User: How does a helical binder hold a surface where greasy side chains lie among charged and hydroxyl-bearing ones? The target is a type II toxin-antitoxin system PemK/MazF family toxin from Actinocatenispora.

Target: MTIGVIPRVGQTVYLGAEASPQFRARPIQLLITSPPQPSTIDAAEHRAAAEARWLLLTGWELDPRGQRVLHRTVSARAAGISILPDRT

Starting minibinder: MSARERRIRRIFAEAAADMARRGKALTPKQERILAEFERRYIRFVKSIFGDDEPIEADDWHGLVQQTLNTLPKSDVPEILPVVREVLRGLQQ

Computed backbone of the complex, before any changes:
């Protein structure tokens, strides 16, 4: 499990309370399908994703069996994203 | 209507007024999009924090951005400047 690193396409992330108040009661796993972007609100600051405090993550929400259930874009605090190990 | 909801609505109205004072008054289209954004934002915040739970300053940014994520892509540019004004007000 890796914390504080920008996730890449194909990685699965865990998003809980540290990532956003949205997920504190019901954490999710998200399989990343597009490169993370800095928050749209911050576009005028022209920050790179590596410097942004909040990221837009796009991917498949996974159920407990690892099945893709919902494709969504969410906001997450960069420091609170947990990158899960790959499965072989 | 809760006190939090009244404060949020006041902040949205002040942001629109600030835009107008800068010569950037919202068009009717932009007003409709902002009203839908405000409705979704109030509902979203209430679903997480209810009427009374304190909200950390660092969380306002993520809550506003998550509400933007629910809008059609073409609508976001229409209201982004006034949404930035709203966020500034929320964080004060």
């Amino acid at each position: 499990m890796t914390i504080g690193v920008i996730p890449r396409v194909g990685q699965t992330v865990y998003l809980g309370a540290e990532a956003s108040p949205q997920f504190r009661a019901r954490p999710i796993q998200l399989l990343i399908t597009s490169p993370p972007q800095p928050s749209t609100i911050d576009a005028a600051e022209h920050r790179a994703a590596a410097e942004a405090r909040w990221l837009l993550l796009t991917g498949w929400e996974l159920d407990p069996r690892g099945q893709r259930v919902l494709h969504r874009t969410v906001s997450a605090r960069a420091a609170g994203i947990s990158i899960l190990p790959d499965r072989t | 209507m809760s006190a939090r909801e009244r404060r949020i609505r006041r902040i949205f109205a002040e942001a629109a007024a600030d835009m107008a004072r800068r010569g950037k008054a919202l068009t009717p289209k932009q007003e409709r999009i902002l009203a839908e954004f405000e409705r979704r934002y109030i509902r979203f915040v209430k679903s997480i924090f209810g009427d009374d739970e304190p909200i950390e300053a660092d969380d306002w940014h993520g809550l506003v951005q998550q509400t933007l994520n629910t809008l059609p892509k073409s609508d976001v540019p229409e209201i982004l400047p006034v949404v930035r004004e709203v966020l500034r007000g929320l964080q004060q």

Reply: It has to cover the greasy parts while giving nearby polar groups partners. All structures and binding effects here come from prediction, not laboratory measurement. Edits are always to the binder, each variant building on the current lead.

User: On helix 3, D58 pairs with target R53 and bonds through backbone to W54, while H61 hydrogen-bonds to target S39 and rests on I41 and W54. Would you expect D58Q+H61T to destabilise the complex?

Reply: Yes, severely, by prediction. No reliable pose emerges. Losing both a charge and a ring may be responsible.

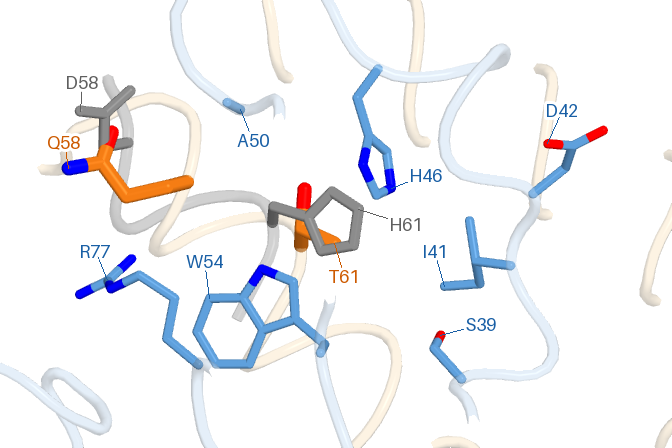
D58Q+H61T near target S39, I41, W54 and R77, with old side chains gray, new ones orange and target residues blue. In every panel, a dashed line is a polar contact in that particular model; the discussion ignores those that don't recur across predictions.

User: Assess whether M19R+H61R+P72S+P77K gains or loses affinity. Of these, only H61 steadily touches the target.

Reply: It likely loses affinity. R61 forms salt bridges with target D42 and E45, which perhaps cannot replace histidine's close fit, though the other edits may contribute.

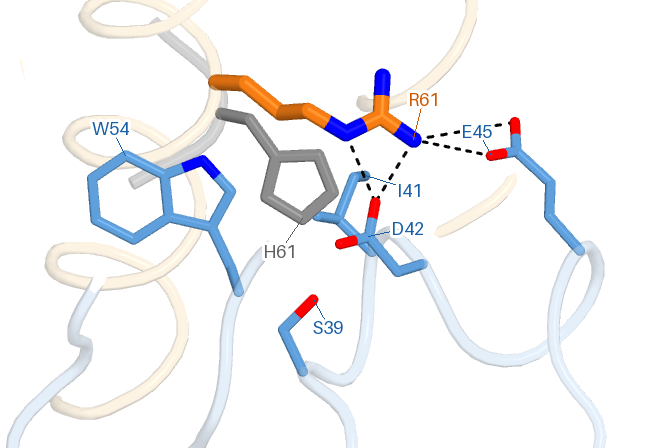
H61R near target S39, I41, D42, E45 and W54.

User: I'm worried F44M+D59I+Q65E+R84K might wreck binding. Should I be? F44 (helix 2) touches target Q22, D59 (helix 3) meets P21 and R77, Q65 (helix 3) spans S39–I41, L56 and S75, and R84 (helix 4) holds I41.

Reply: Binding is predicted to worsen. K84 pairs with target E45, but M44 loses contact, I59 trades the R77 salt bridge for packing on W54, and E65 lets go of L56 and S75. The polar network probably suffers, so the start remains the current lead.

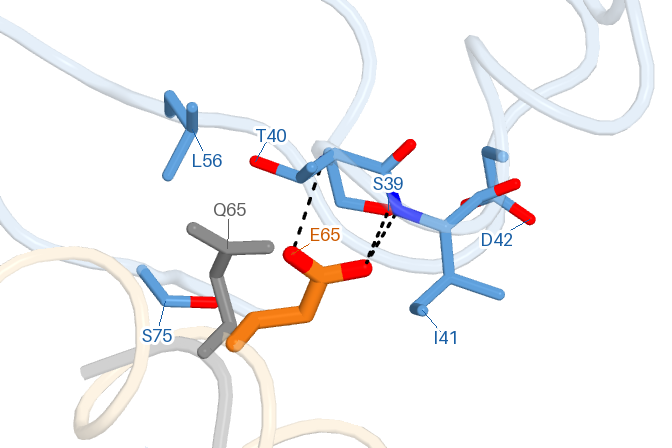
Q65E near target S39, T40, I41, L56 and S75.

User: Would you expect D58A+Q65H to loosen the hold? It replaces the partner of target R53 and the glutamine bonded to S39–I41.

Reply: No, the predicted hold tightens, making this the current lead. A58 only grazes target W54 and R77, H65 lies against I41, W54 and S75, and binder L63 reaches P21. The ring's packing may offset the lost polar bonds, but neither edit is tested alone.

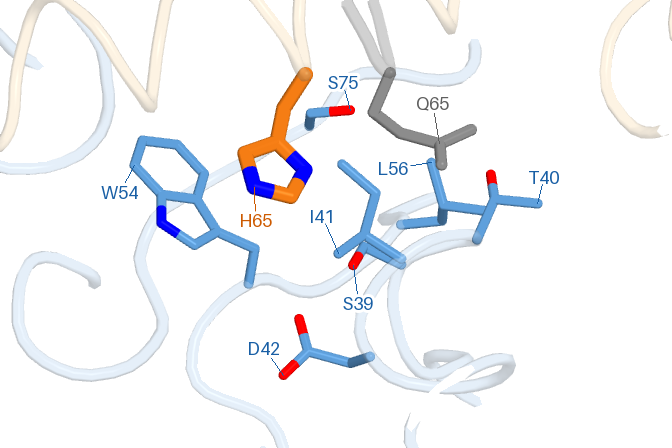
Q65H near target T40, I41, W54 and S75.

User: I48 (helix 2) and D59 touch target P21, with I48 also bonding through backbone to R24. N69 (helix 3) skims the strand around S75, and L87 (helix 4) covers I41. Does I48A+D59P+N69K+L87E leave binding unchanged?

Reply: No, predicted binding falls sharply. The binder sits differently, with all four positions out of steady contact. Stripping hydrophobic cover and putting proline in a helix are plausible causes.

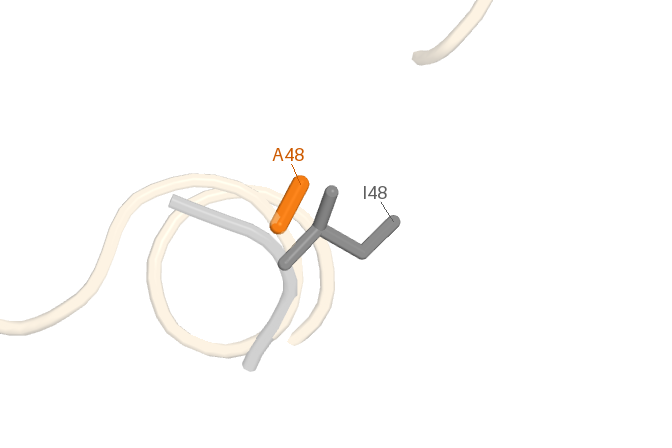
I48A, with the old binder laid onto the new pose and no target residue close enough to draw.

User: Any binding benefit from L63I+Q66M? These helix 3 residues rest on target P21 and Q22, respectively.

Reply: None, it is a large predicted liability. Both keep their partners and M66 adds P21, but binder D59 leaves P21 and R84 loses the current lead's salt bridge to target E45. Branched isoleucine may suit the helix less well.

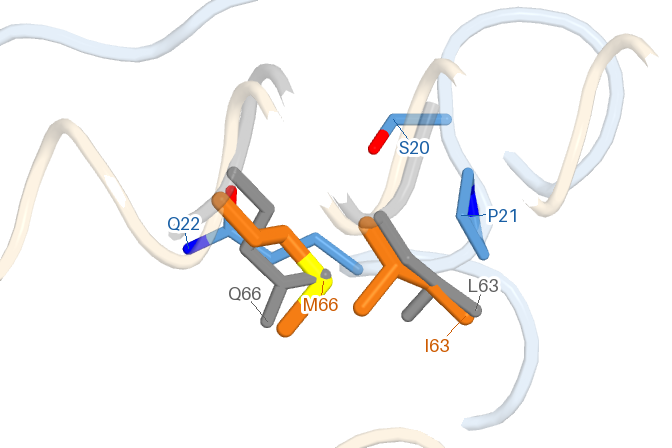
L63I+Q66M near target S20, P21 and Q22.

User: Would you expect E53R+D59K to destabilise the complex? Loop residue E53 pairs with target R24, and D59 touches P21.

Reply: Yes, it is likely much less stable. The pose changes and neither new residue holds contact. Target R24 and R77 probably repel the added positive charges.

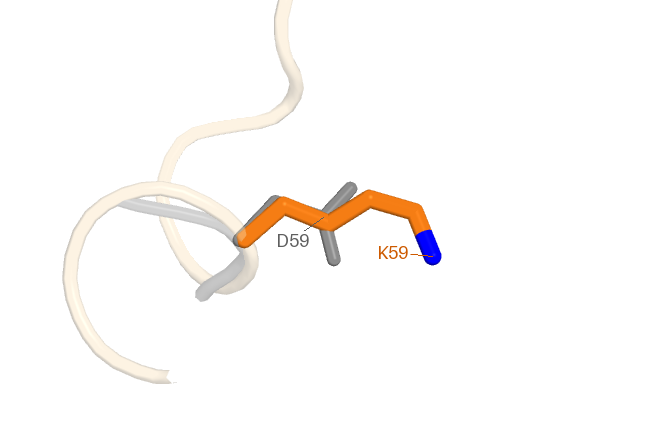
D59K, with the old binder laid onto the new pose and no target residue near enough to show.

User: Assess D59Q+L87A for affinity, given that the originals touch target P21 and I41.

Reply: It likely loses a great deal. Q59 keeps P21, but A87 falls short of I41, and the salt bridge to target E45 goes. New contacts from binder H61 and V64 apparently cannot compensate.

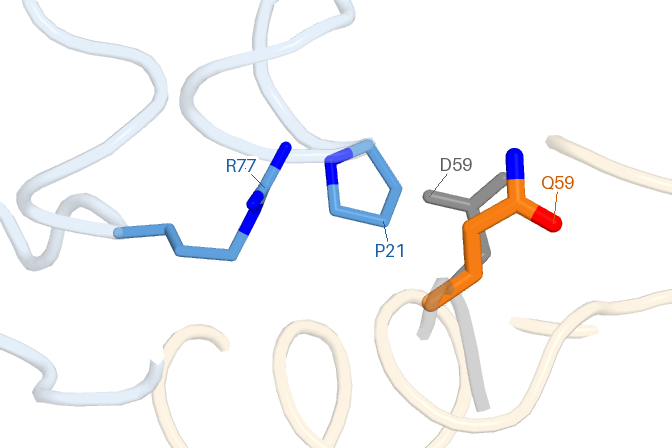
D59Q near target P21 and R77.

User: Should I worry about F49I+H65Q+R84H+L87H? F49 (helix 2) covers target P21 and R24, H65 meets I41, W54 and S75, R84 pairs with E45, and L87 touches I41.

Reply: Yes, predicted binding is far worse, with no trustworthy pose. Disturbing both ends of the interface may be too much, and no single edit can be blamed.

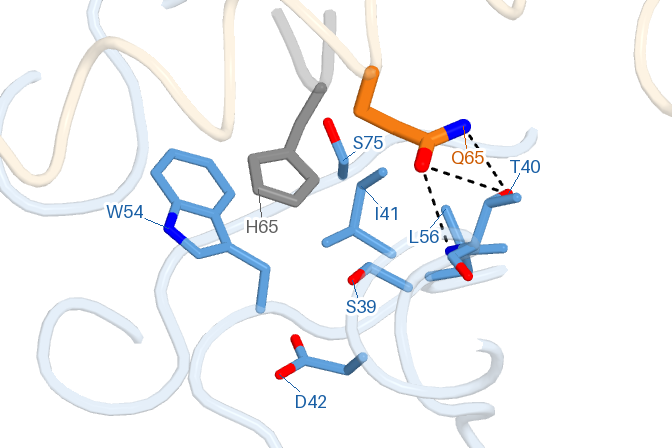
H65Q near target T40, I41, W54 and S75.

User: Would A17E+F44I+A58D+H65Q loosen the hold? A17 (helix 1) and F44 have no steady contact, A58 grazes target W54 and R77, and H65 sits as before.

Reply: No, it tightens in the prediction, and this becomes the current lead. D58 bridges target R53 and R77 and bonds to W54, Q65 bonds to T40, and binder H61 regains S39. Yet positions 58 and 65 merely revert, so the advance over the start lies with A17E+F44I. Neither new residue steadily touches the target, leaving the cause unclear.

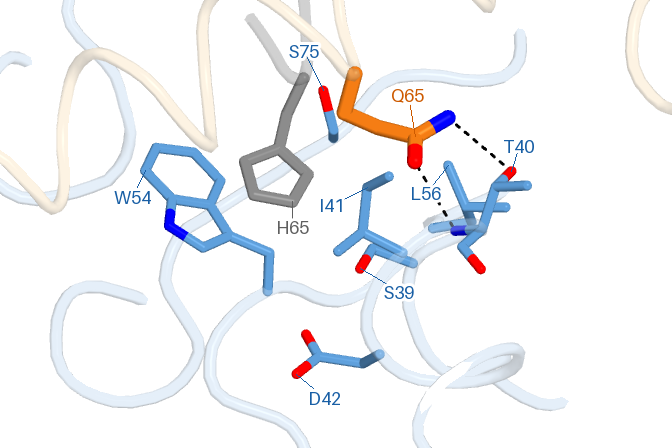
H65Q near target S39, T40, L56 and S75.

User: Does S47E+D58E+G62S+V76A leave binding unchanged? D58 holds both target arginines, G62 (helix 3) skims W54 and S75, V76 (helix 4) skims T40, and S47 (helix 2) has no steady partner.

Reply: No, predicted binding drops steeply and the pose is uncertain. Longer side chains at 58 and 62 may crowd target W54.

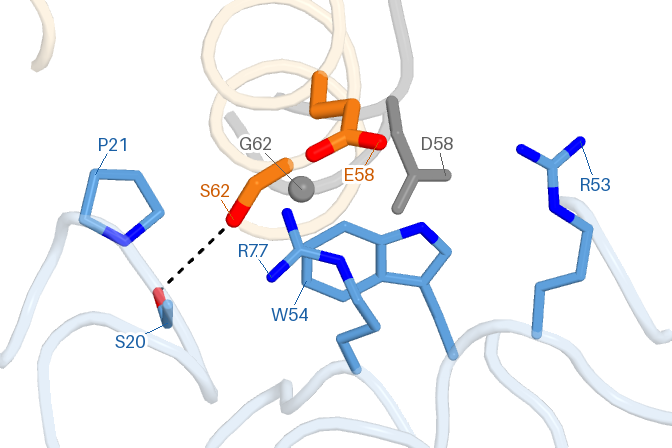
D58E+G62S near target R53, W54 and R77.

User: Any benefit from H61Q+Q66L+L68Y+L80K? H61 meets target S39, I41 and W54, and Q66 touches Q22. L68 (helix 3) and L80 (helix 4) flank T40.

Reply: None, the predicted cost is large. All four keep their packing, but Q61 lacks the S39 bond and binder R84 leaves target A44. Lysine may also fit poorly where leucine packed.

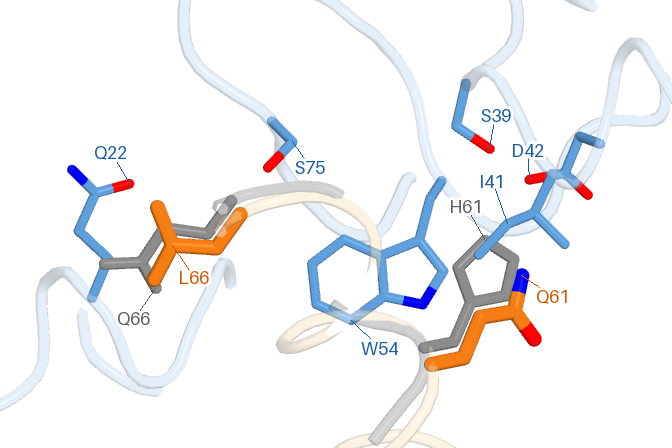
H61Q+Q66L near target Q22, S39, I41 and W54.

User: Would you expect H61D+N69K to destabilise the complex? The originals hydrogen-bond to target S39 and S75.

Reply: Yes, greatly, by prediction, leaving no dependable pose. Aspartate may be repelled by target D42, and lysine may be too long for S75.

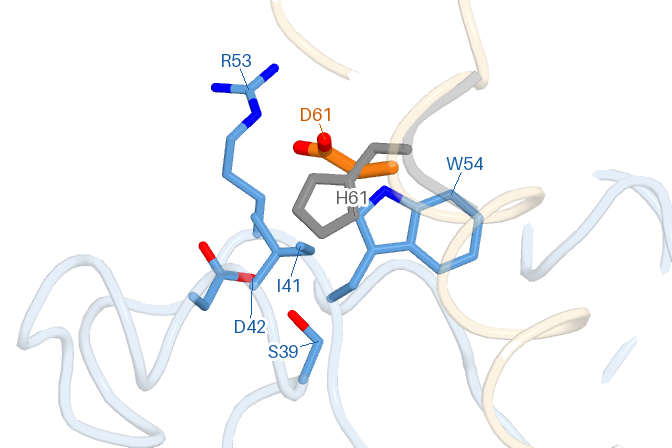
H61D, laid onto the earlier design's pose, near target S39, I41, D42 and W54.

User: Assess E53D+L68Y+L80Q+R88M. E53 pairs with target R24, both leucines touch T40, and R88 (helix 4) lacks steady contact.

Reply: It likely loses affinity. D53 and Y68 keep their partners, but Q80 only brushes target T40 and A44, and the N69 bond to target S75 disappears. Weaker packing around T40 may be responsible.

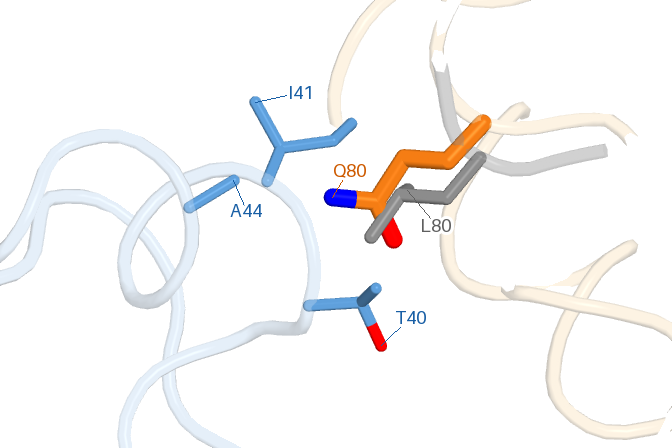
L80Q near target T40, I41 and A44.

User: Should I worry about L68M+L87F? These leucines cover target T40 and I41, respectively.

Reply: Yes, binding is predicted to worsen greatly. F87 keeps I41, which M68 merely grazes. Binder D58 loses its backbone bond to target W54, and links to S75 and E45 vanish, suggesting the new shapes nudge the helices aside.

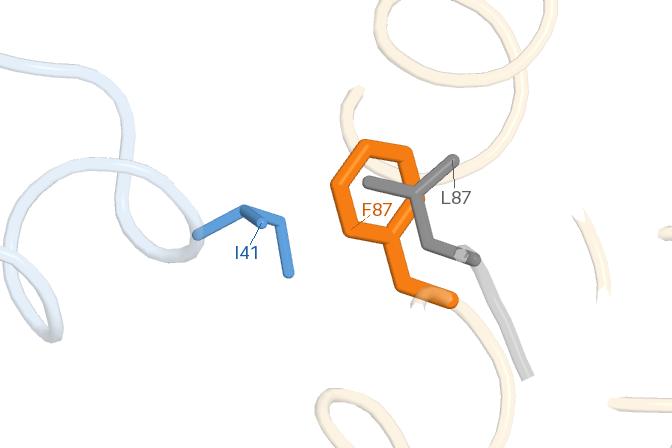
L87F beside target I41.

User: Would F49M+Q66L loosen the hold? F49 lies on target P21 and R24, and Q66 on Q22.

Reply: No, the predicted hold is about the same, and the current lead stays. M49 keeps only P21, while L66 and now binder I48 touch Q22. This edge seems tolerant, so Q66L probably does not explain the loss in its earlier combination.

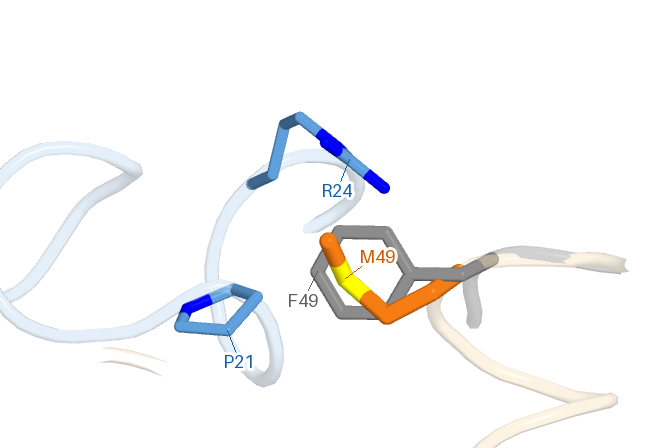
F49M near target P21 and R24.

User: Which design is best overall, and what does this target want?

Reply: The start plus A17E+F44I, which has a confidently modelled interface and far better predicted binding than the start.

Final binder: MSARERRIRRIFAEAAEDMARRGKALTPKQERILAEFERRYIRIVKSIFGDDEPIEADDWHGLVQQTLNTLPKSDVPEILPVVREVLRGLQQ

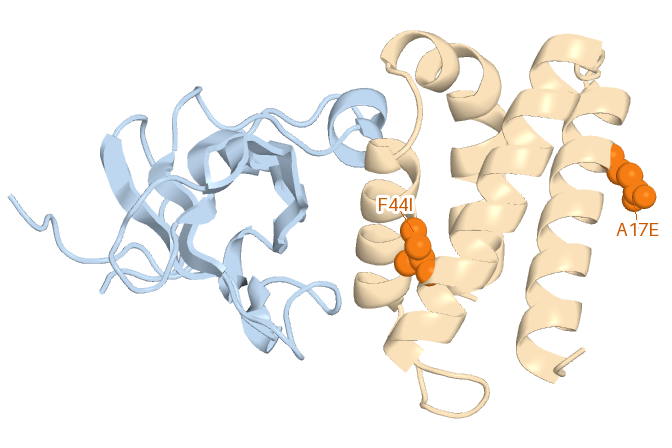
The final complex, target pale blue and binder pale orange, with side chains that differ from the start as orange spheres.

The predictions favor acidic binder residues at 53, 58 and 59, facing target R24, R53 and R77. They favor histidine at 61 against target S39, I41 and W54, glutamine at 65 and asparagine at 69 for the target's hydroxyls, and arginine at 84 near target E45. Alanine at 58 with histidine at 65 is a workable alternative.

Hydrophobic cover comes from binder I48 and F49 on target P21, and from V64 and leucines 68, 80 and 87 around target T40 and I41. Positions 49 and 66 appear to accept other nonpolar side chains.

Because the edits come in groups, the warnings are inferences: avoid positive charge facing the target's arginines, replacing H61, or changing the size or polarity of those leucines.